# Fitting a minibinder to a strand edge and an oily patch

A protein surface can ask for two kinds of chemistry at once. An exposed strand edge offers backbone hydrogen bonds, while a hydrophobic patch needs nonpolar side chains of a suitable shape. This site has both, with charged residues around the rim. It belongs to a transcriptional regulator from Pseudomonadota, possibly one domain of the full protein.

Target sequence: MHLRTIWFASMQSLAEMLSDENRALLRVIADTKPDSISALAKTTGQKSGELRRTLKKMSNCGVVELQRGRNHLRPVAKAVEFRIVILDSG

Starting minibinder, 93 residues: MTRYERVKRLLEELKKSGIKFEIELENVAEGKALVISYDPEKKTLTIRIYDYETGTYTDVDLSDLDEDILEDIELALDFVLFYSDLFDVEEEQ

Folding the sequences together gives this model.
Amino acid sequence: MHLRTIWFASMQSLAEMLSDENRALLRVIADTKPDSISALAKTTGQKSGELRRTLKKMSNCGVVELQRGRNHLRPVAKAVEFRIVILDSG
Amino acid sequence: MTRYERVKRLLEELKKSGIKFEIELENVAEGKALVISYDPEKKTLTIRIYDYETGTYTDVDLSDLDEDILEDIELALDFVLFYSDLFDVEEEQ
């Protein structure tokens, strides 16, 4: 059994991840399970470039996983257990 | 409702979800981290302070934590609850 680790550099980074935009994006990813970033862009109406930058930030902290290949984005977290680490609290 | 009461309510919601989770807040004090862990199989919630110098854990009560730490815990629990709801294993219907 492996804990999936999601980590944030600070409480501020955690708060930024909980923005309305990020929560909505994560909900769309979870609900629609897009096959590609392009498909996600069509669903959300966001530009692919902006979306890639946002998804890279989310991937760097472990919130989403982007699978390499032929432009496929695969929704990640089927985590039954996970760990949140905040490096600079308080 | 106080932060203490909100944190307790969030913990109860997460316990009902049956998800195993751990929250680690590093540097809550000099050389110390706060660790909250829930094991749904044993239904055991622990709240501990880890001391980097001694390498030991000490159990603490939620009621003994400072308001600033409770605020950080509340935000972390909000994230855990939100995130756990996104990727429920029952979505396979």

The binder lays its first strand along the target's strand and rests its second helix on the patch. All structures and binding changes here are computed, with none measured in the lab. Each candidate is compared with the baseline, the best design so far.

## 1. Leu86Phe

With Leu86Phe, predicted affinity falls below the baseline. Leucine on the binder's second helix touches the target's Leu26, Arg27 and Ala30, and phenylalanine keeps only the last two. The rigid ring may be too bulky here.

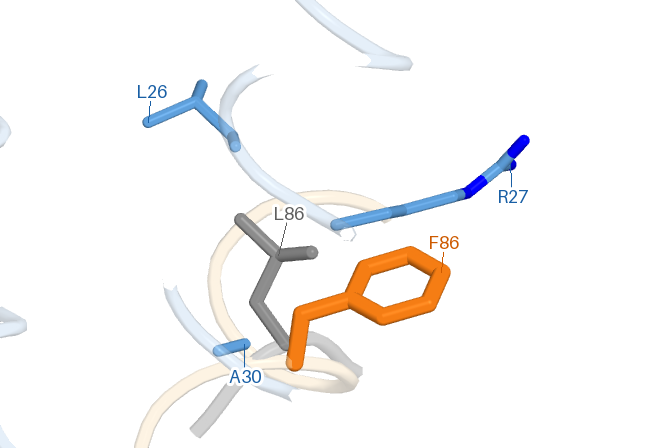
Leu86Phe by the target's Leu26, Arg27 and Ala30, with the old side chain gray, the new one orange and target residues blue. The close-ups each come from a single predicted structure, whose polar contacts are dashed; the text goes by what most predictions agree on, which may be fewer bonds.

## 2. Lys20His + Glu26Gln

Try Lys20His + Glu26Gln, and modelled binding rises. In the loop before the binder's strand, histidine gives up lysine's salt bridge to the target's Glu81 but gains contact with its Leu3 and a backbone hydrogen bond to its Val80. On the strand, glutamine keeps glutamate's contacts without the charge. Either swap could be responsible, and both enter the baseline.

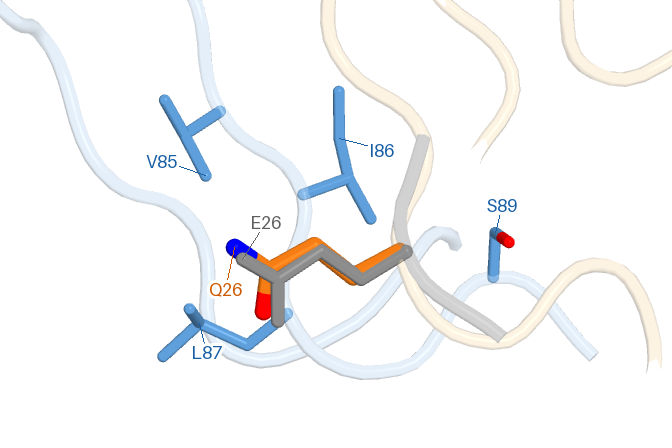
Glu26Gln alongside the target's Val85, Ile86, Leu87 and Ser89.

## 3. Tyr83Leu

Where Tyr83Leu is made, predicted affinity slips. From the binder's helix, tyrosine reaches the target's Ile6, Val63 and Phe82 and hydrogen-bonds to the Val63 backbone. Leucine retains only Phe82, suggesting that the ring's reach and its hydroxyl are useful.

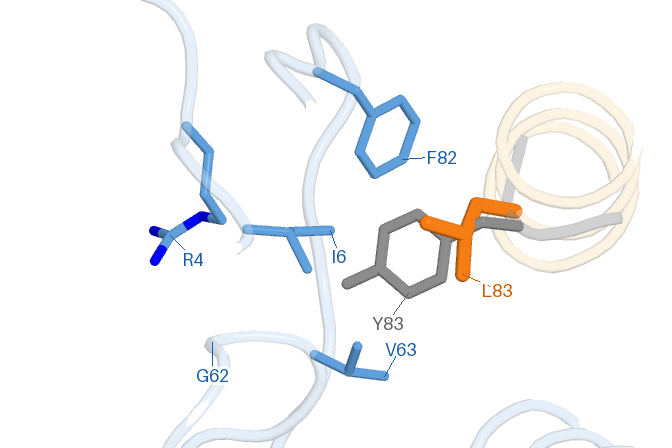
Tyr83Leu among the target's Arg4, Ile6, Val63 and Phe82.

## 4. Leu25Ile

The Leu25Ile variant is expected to bind on par with the baseline, which stays. This strand residue loses contact with the target's Ile86 and keeps Ser89, while the binder's Asn27 picks up a hydrogen bond to that serine. The position appears to tolerate a reshaped hydrophobic side chain.

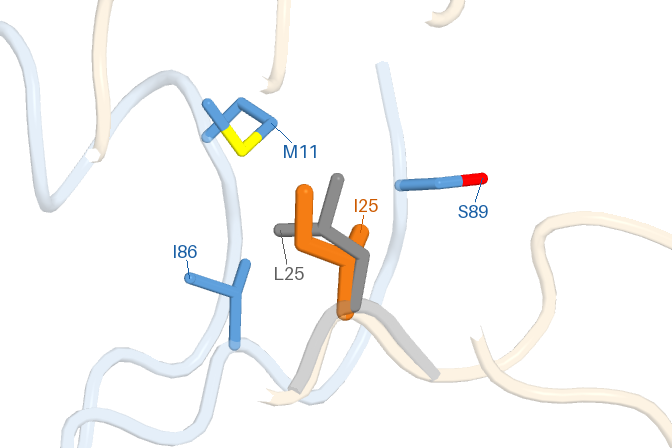
Leu25Ile near the target's Met11, Ile86 and Ser89.

## 5. Val89Arg

Bearing Val89Arg, the binder has about the same predicted affinity. Neither side chain holds a steady contact with the target from the binder's tail, so the new charge seems to have little to act on. The swap is set aside.

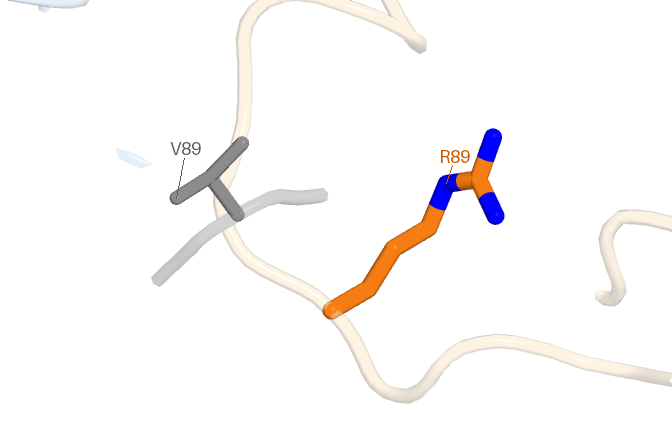
Val89Arg, with the old binder laid onto the new pose and no target residue close enough to draw.

## 6. Glu24Tyr + Leu86Met

As a result of Glu24Tyr + Leu86Met, computed affinity decreases. Tyrosine preserves the strand's backbone bonds but merely leans on the target's Arg83, where glutamate forms a salt bridge; the binder's Glu22 makes that bridge instead. On the helix, methionine loses the target's Ala30. Either swap could be costly.

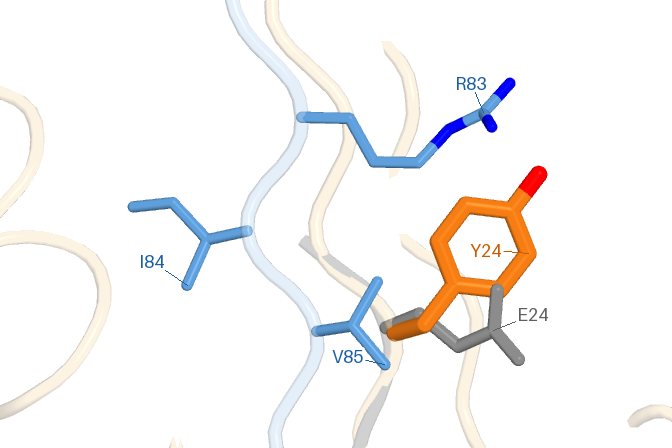
Glu24Tyr beside the target's Arg83, Ile84 and Val85.

## 7. Ile19Val + Glu24Asp

With Ile19Val + Glu24Asp, predicted affinity is roughly retained, and the baseline stands. The binder's loop residue 19 shifts from the target's Val80 to its Phe82. Aspartate, though shorter than glutamate, keeps the salt bridge to the target's Arg83 and the backbone pairing, so either acid seems to serve.

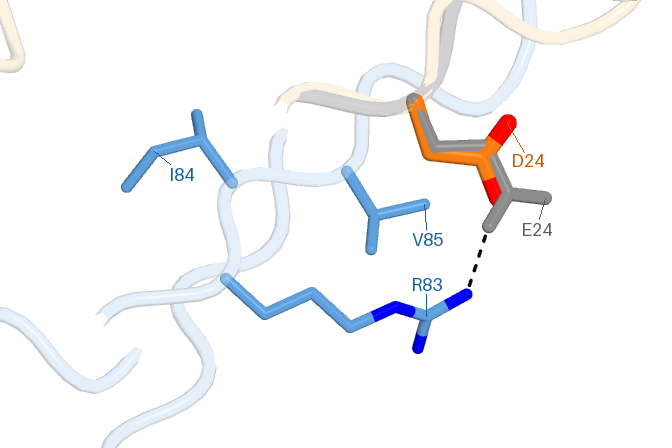
Glu24Asp next to the target's Arg83, Ile84 and Val85.

## 8. Asp72Asn + Leu86Ile

Try Asp72Asn + Leu86Ile, and modelled binding holds steady. Both sit on the binder's helix. Asparagine stays against the target's Met11 and adds a hydrogen bond to its Ser89 backbone, while isoleucine lets go of its Ala30. Gains and losses may cancel, and neither swap is kept.

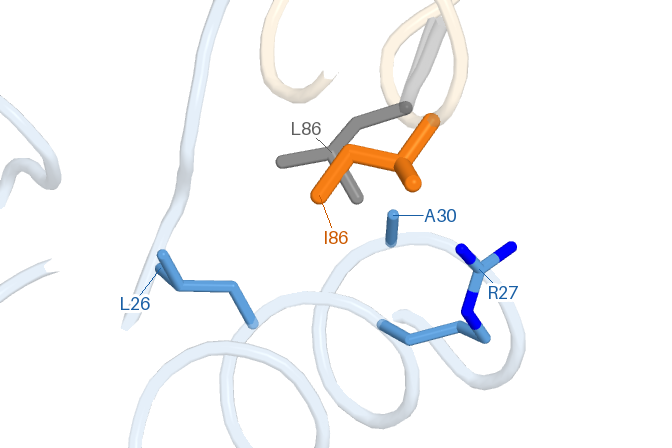
Leu86Ile facing the target's Leu26, Arg27 and Ala30.

## 9. Phe87Ser

Where Phe87Ser is made, predicted affinity is preserved. Just past the binder's helix, a ring resting on the target's Pro75 and Ala79 gives way to a hydrogen bond with the Ala79 backbone. This looks like an even trade, and phenylalanine stays.

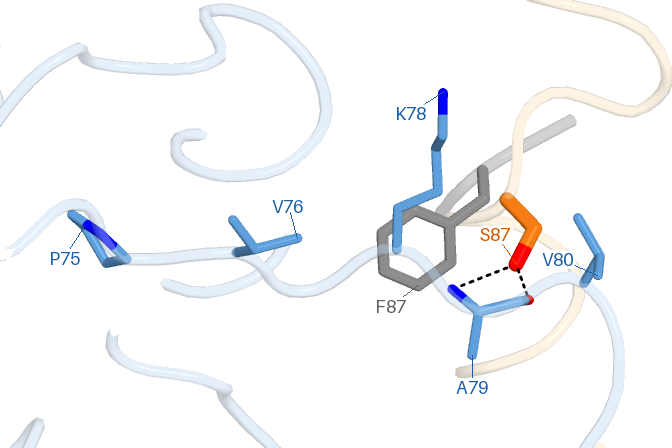
Phe87Ser by the target's Pro75, Lys78 and Ala79.

## 10. His20Lys + Gln26Lys

The His20Lys + Gln26Lys variant is expected to bind more weakly than the baseline. Lys20 loses histidine's contact with the target's Leu3 and the backbone bond to its Val80. Lys26 loses the hydrogen bonds to the target's Ser89. The pairing appears to fray at both ends, though the cost cannot be assigned to one swap.

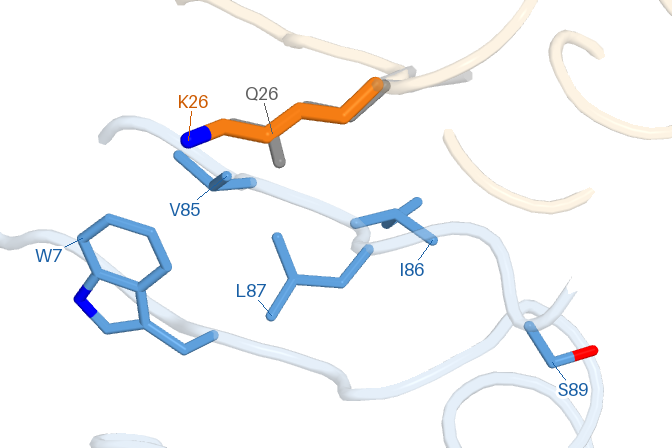
Gln26Lys near the target's Trp7, Val85, Leu87 and Ser89.

## 11. Asp72Lys

Bearing Asp72Lys, the binder is predicted to bind more strongly, and it becomes the baseline. Aspartate touches only the target's Met11. Lysine keeps that contact, lies against the target's Ser89 and hydrogen-bonds to its backbone, while the binder's Asn27 pairs with the target's Gly90.

Asparagine makes a bond to the same backbone in candidate 8, alongside another swap, with no net gain. Lysine's longer carbon chain or its charge may therefore matter too.

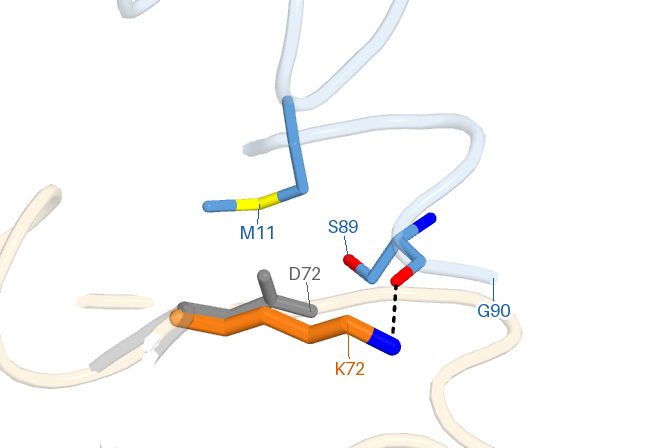
Asp72Lys with the target's Met11, Ser89 and Gly90.

## 12. Glu90Ala

After Glu90Ala, computed affinity holds. Glutamate in the binder's tail has no lasting partner, and alanine only grazes the target's Ala30 and Lys33. Little seems to be at stake, and the baseline is unchanged.

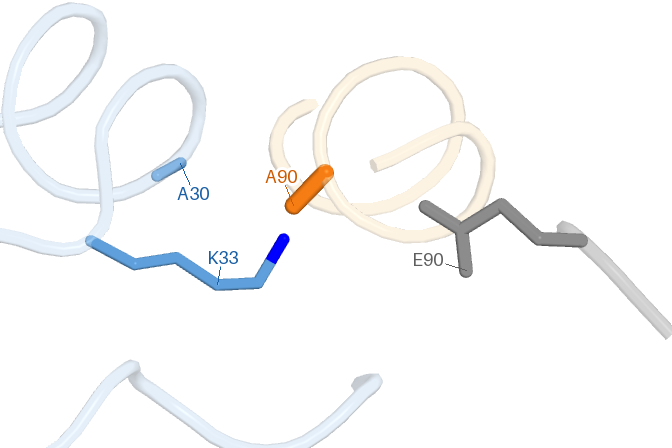
Glu90Ala near the target's Ala30 and Lys33, with the old binder laid onto the new pose.

## 13. Tyr83Leu + Asp88Gln

With Tyr83Leu + Asp88Gln, predicted affinity diminishes. Leucine gives up the target's Ile6, Val63 and Ala79, along with the hydrogen bond to Val63. In the binder's tail, residue 88 has no steady contact before or after. Since Tyr83Leu alone also fares worse in candidate 3, it is the likelier cause.

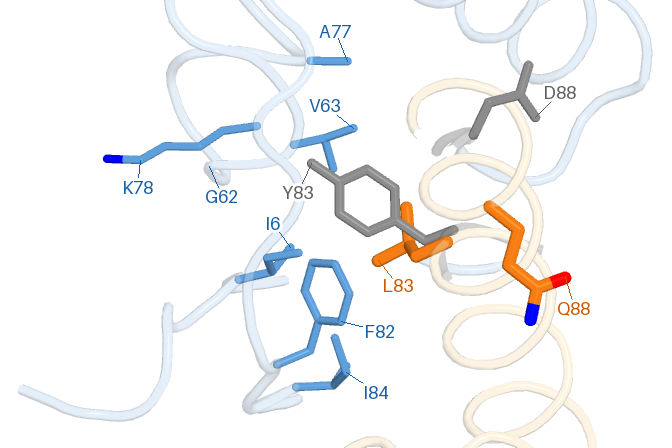
Tyr83Leu + Asp88Gln, with the target's Ile6, Val63, Lys78 and Phe82.

## 14. Leu86Ile + Val89Arg

Try Leu86Ile + Val89Arg, and modelled binding rises, so both are carried forward. Isoleucine keeps leucine's contacts with the target's Leu26, Arg27 and Ala30, while arginine just brushes its Ala79 and Val80.

The larger changes are next door. The binder's Phe87 moves onto the target's Leu26 and Ala30, and the binder's Asp88 forms a salt bridge with the target's Lys33, although a bridge to its Arg27 is lost. Both swaps appear in earlier neutral candidates, so the gain may come from reseating the tail in this particular combination.

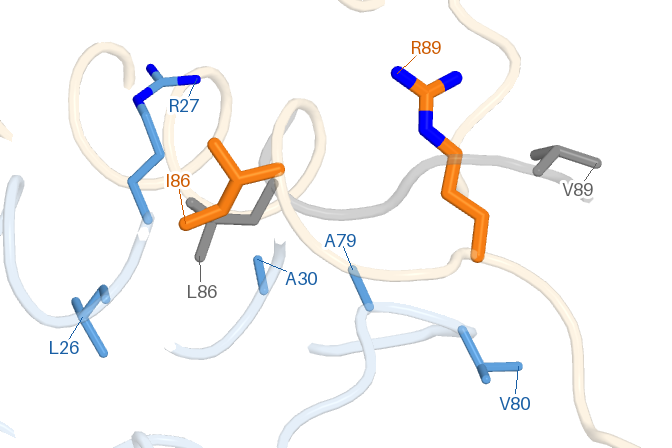
Leu86Ile + Val89Arg, with the target's Leu26, Arg27, Ala30, Ala79 and Val80.

## 15. Ile86Val

Where Ile86Val is made, predicted affinity is about the same, and isoleucine stays. Valine keeps the target's Ala30 but no longer reaches its Leu26 or Arg27. Lost contacts alone thus do not explain outcomes here, and the position may accept less bulk more readily than more.

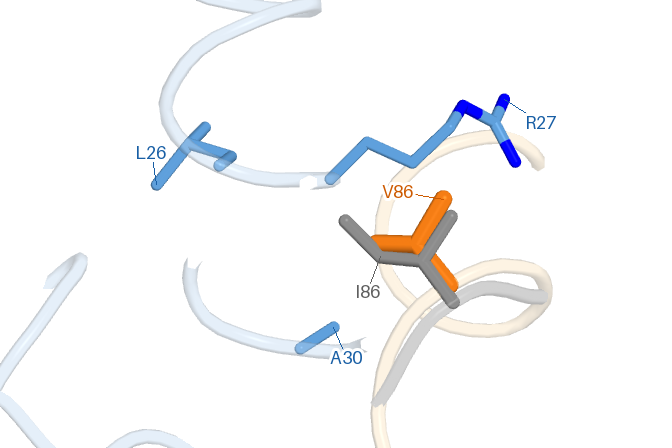
Ile86Val opposite the target's Leu26, Arg27 and Ala30.

## 16. Val80Arg

The Val80Arg variant is expected to bind far more weakly than the baseline. Valine on the binder's helix nestles against the target's Phe82 and Ile84. With arginine, the complex cannot be placed reliably, so its contacts are unknown. A long, charged side chain probably cannot be buried in this oily spot.

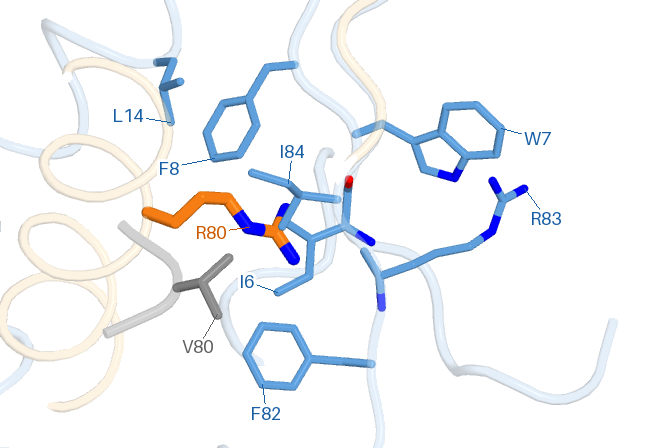
Val80Arg laid onto the earlier design's pose, among the target's Ile6, Phe8, Phe82 and Ile84.

## 17. Glu22Val + Leu25Asn

Bearing Glu22Val + Leu25Asn, the binder has much lower predicted affinity. On its strand, Val22 keeps the backbone bonds and touches the target's Leu3 but loses the salt bridge to its Arg83. Polar Asn25 hardly meets the target's Ile86, where leucine sits snugly. Either the lost charge pair or the lost hydrophobic side chain could contribute.

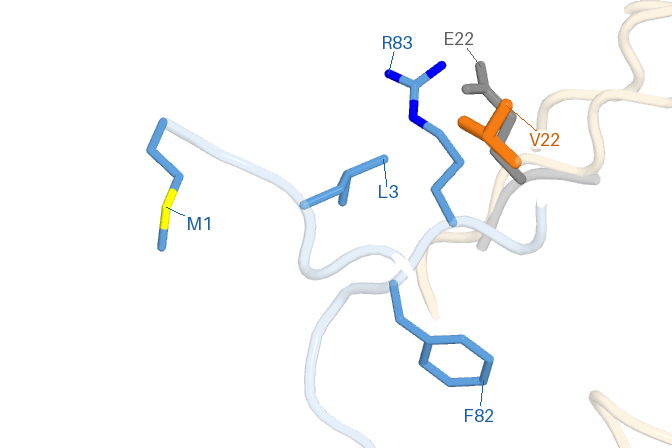
Glu22Val beside the target's Leu3, Phe82 and Arg83.

## What this target wants

The best design is candidate 14, which carries Lys20His + Glu26Gln + Asp72Lys + Leu86Ile + Val89Arg. Its interface is modelled with confidence, and it is predicted to bind far better than the starting design.

Final sequence: MTRYERVKRLLEELKKSGIHFEIELQNVAEGKALVISYDPEKKTLTIRIYDYETGTYTDVDLSDLDEDILEKIELALDFVLFYSDIFDREEEQ

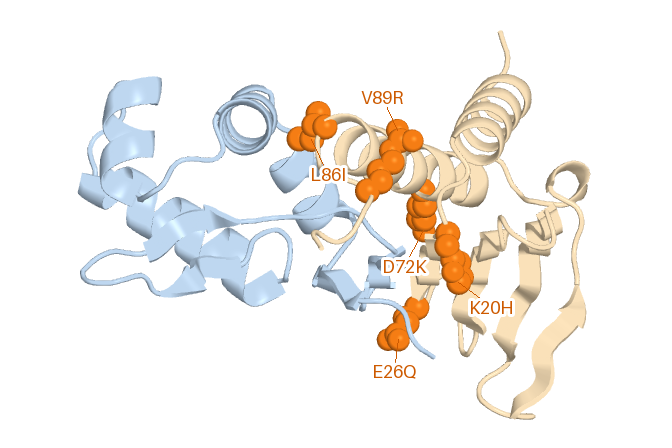
The final complex, with the target pale blue, the binder pale orange and side chains that differ from the start as orange spheres.

The predictions favor a binder strand paired along the target's backbone from Phe82 to Gly90. On the binder, that means acids at 22 and 24 facing the target's Arg83, hydrophobic residues at 23 and 25, and His20 and Gln26 at the ends, though those two are supported only as a pair.

On the binder's helix, Leu75 and Phe79, never varied here, cover the hydrophobic patch around the target's Leu14 and Leu18. The predictions favor a small nonpolar residue at binder position 80, tyrosine at 83 to reach the target's Val63 backbone, lysine at 72 to reach its Ser89, and a compact branched side chain at 86. The tail is more forgiving.

They disfavor arginine at binder position 80 most clearly, along with leucine at 83 and phenylalanine at 86. Combinations that remove one of the strand's acids, or put lysine at both ends, also fare worse, though the individual swaps remain untested.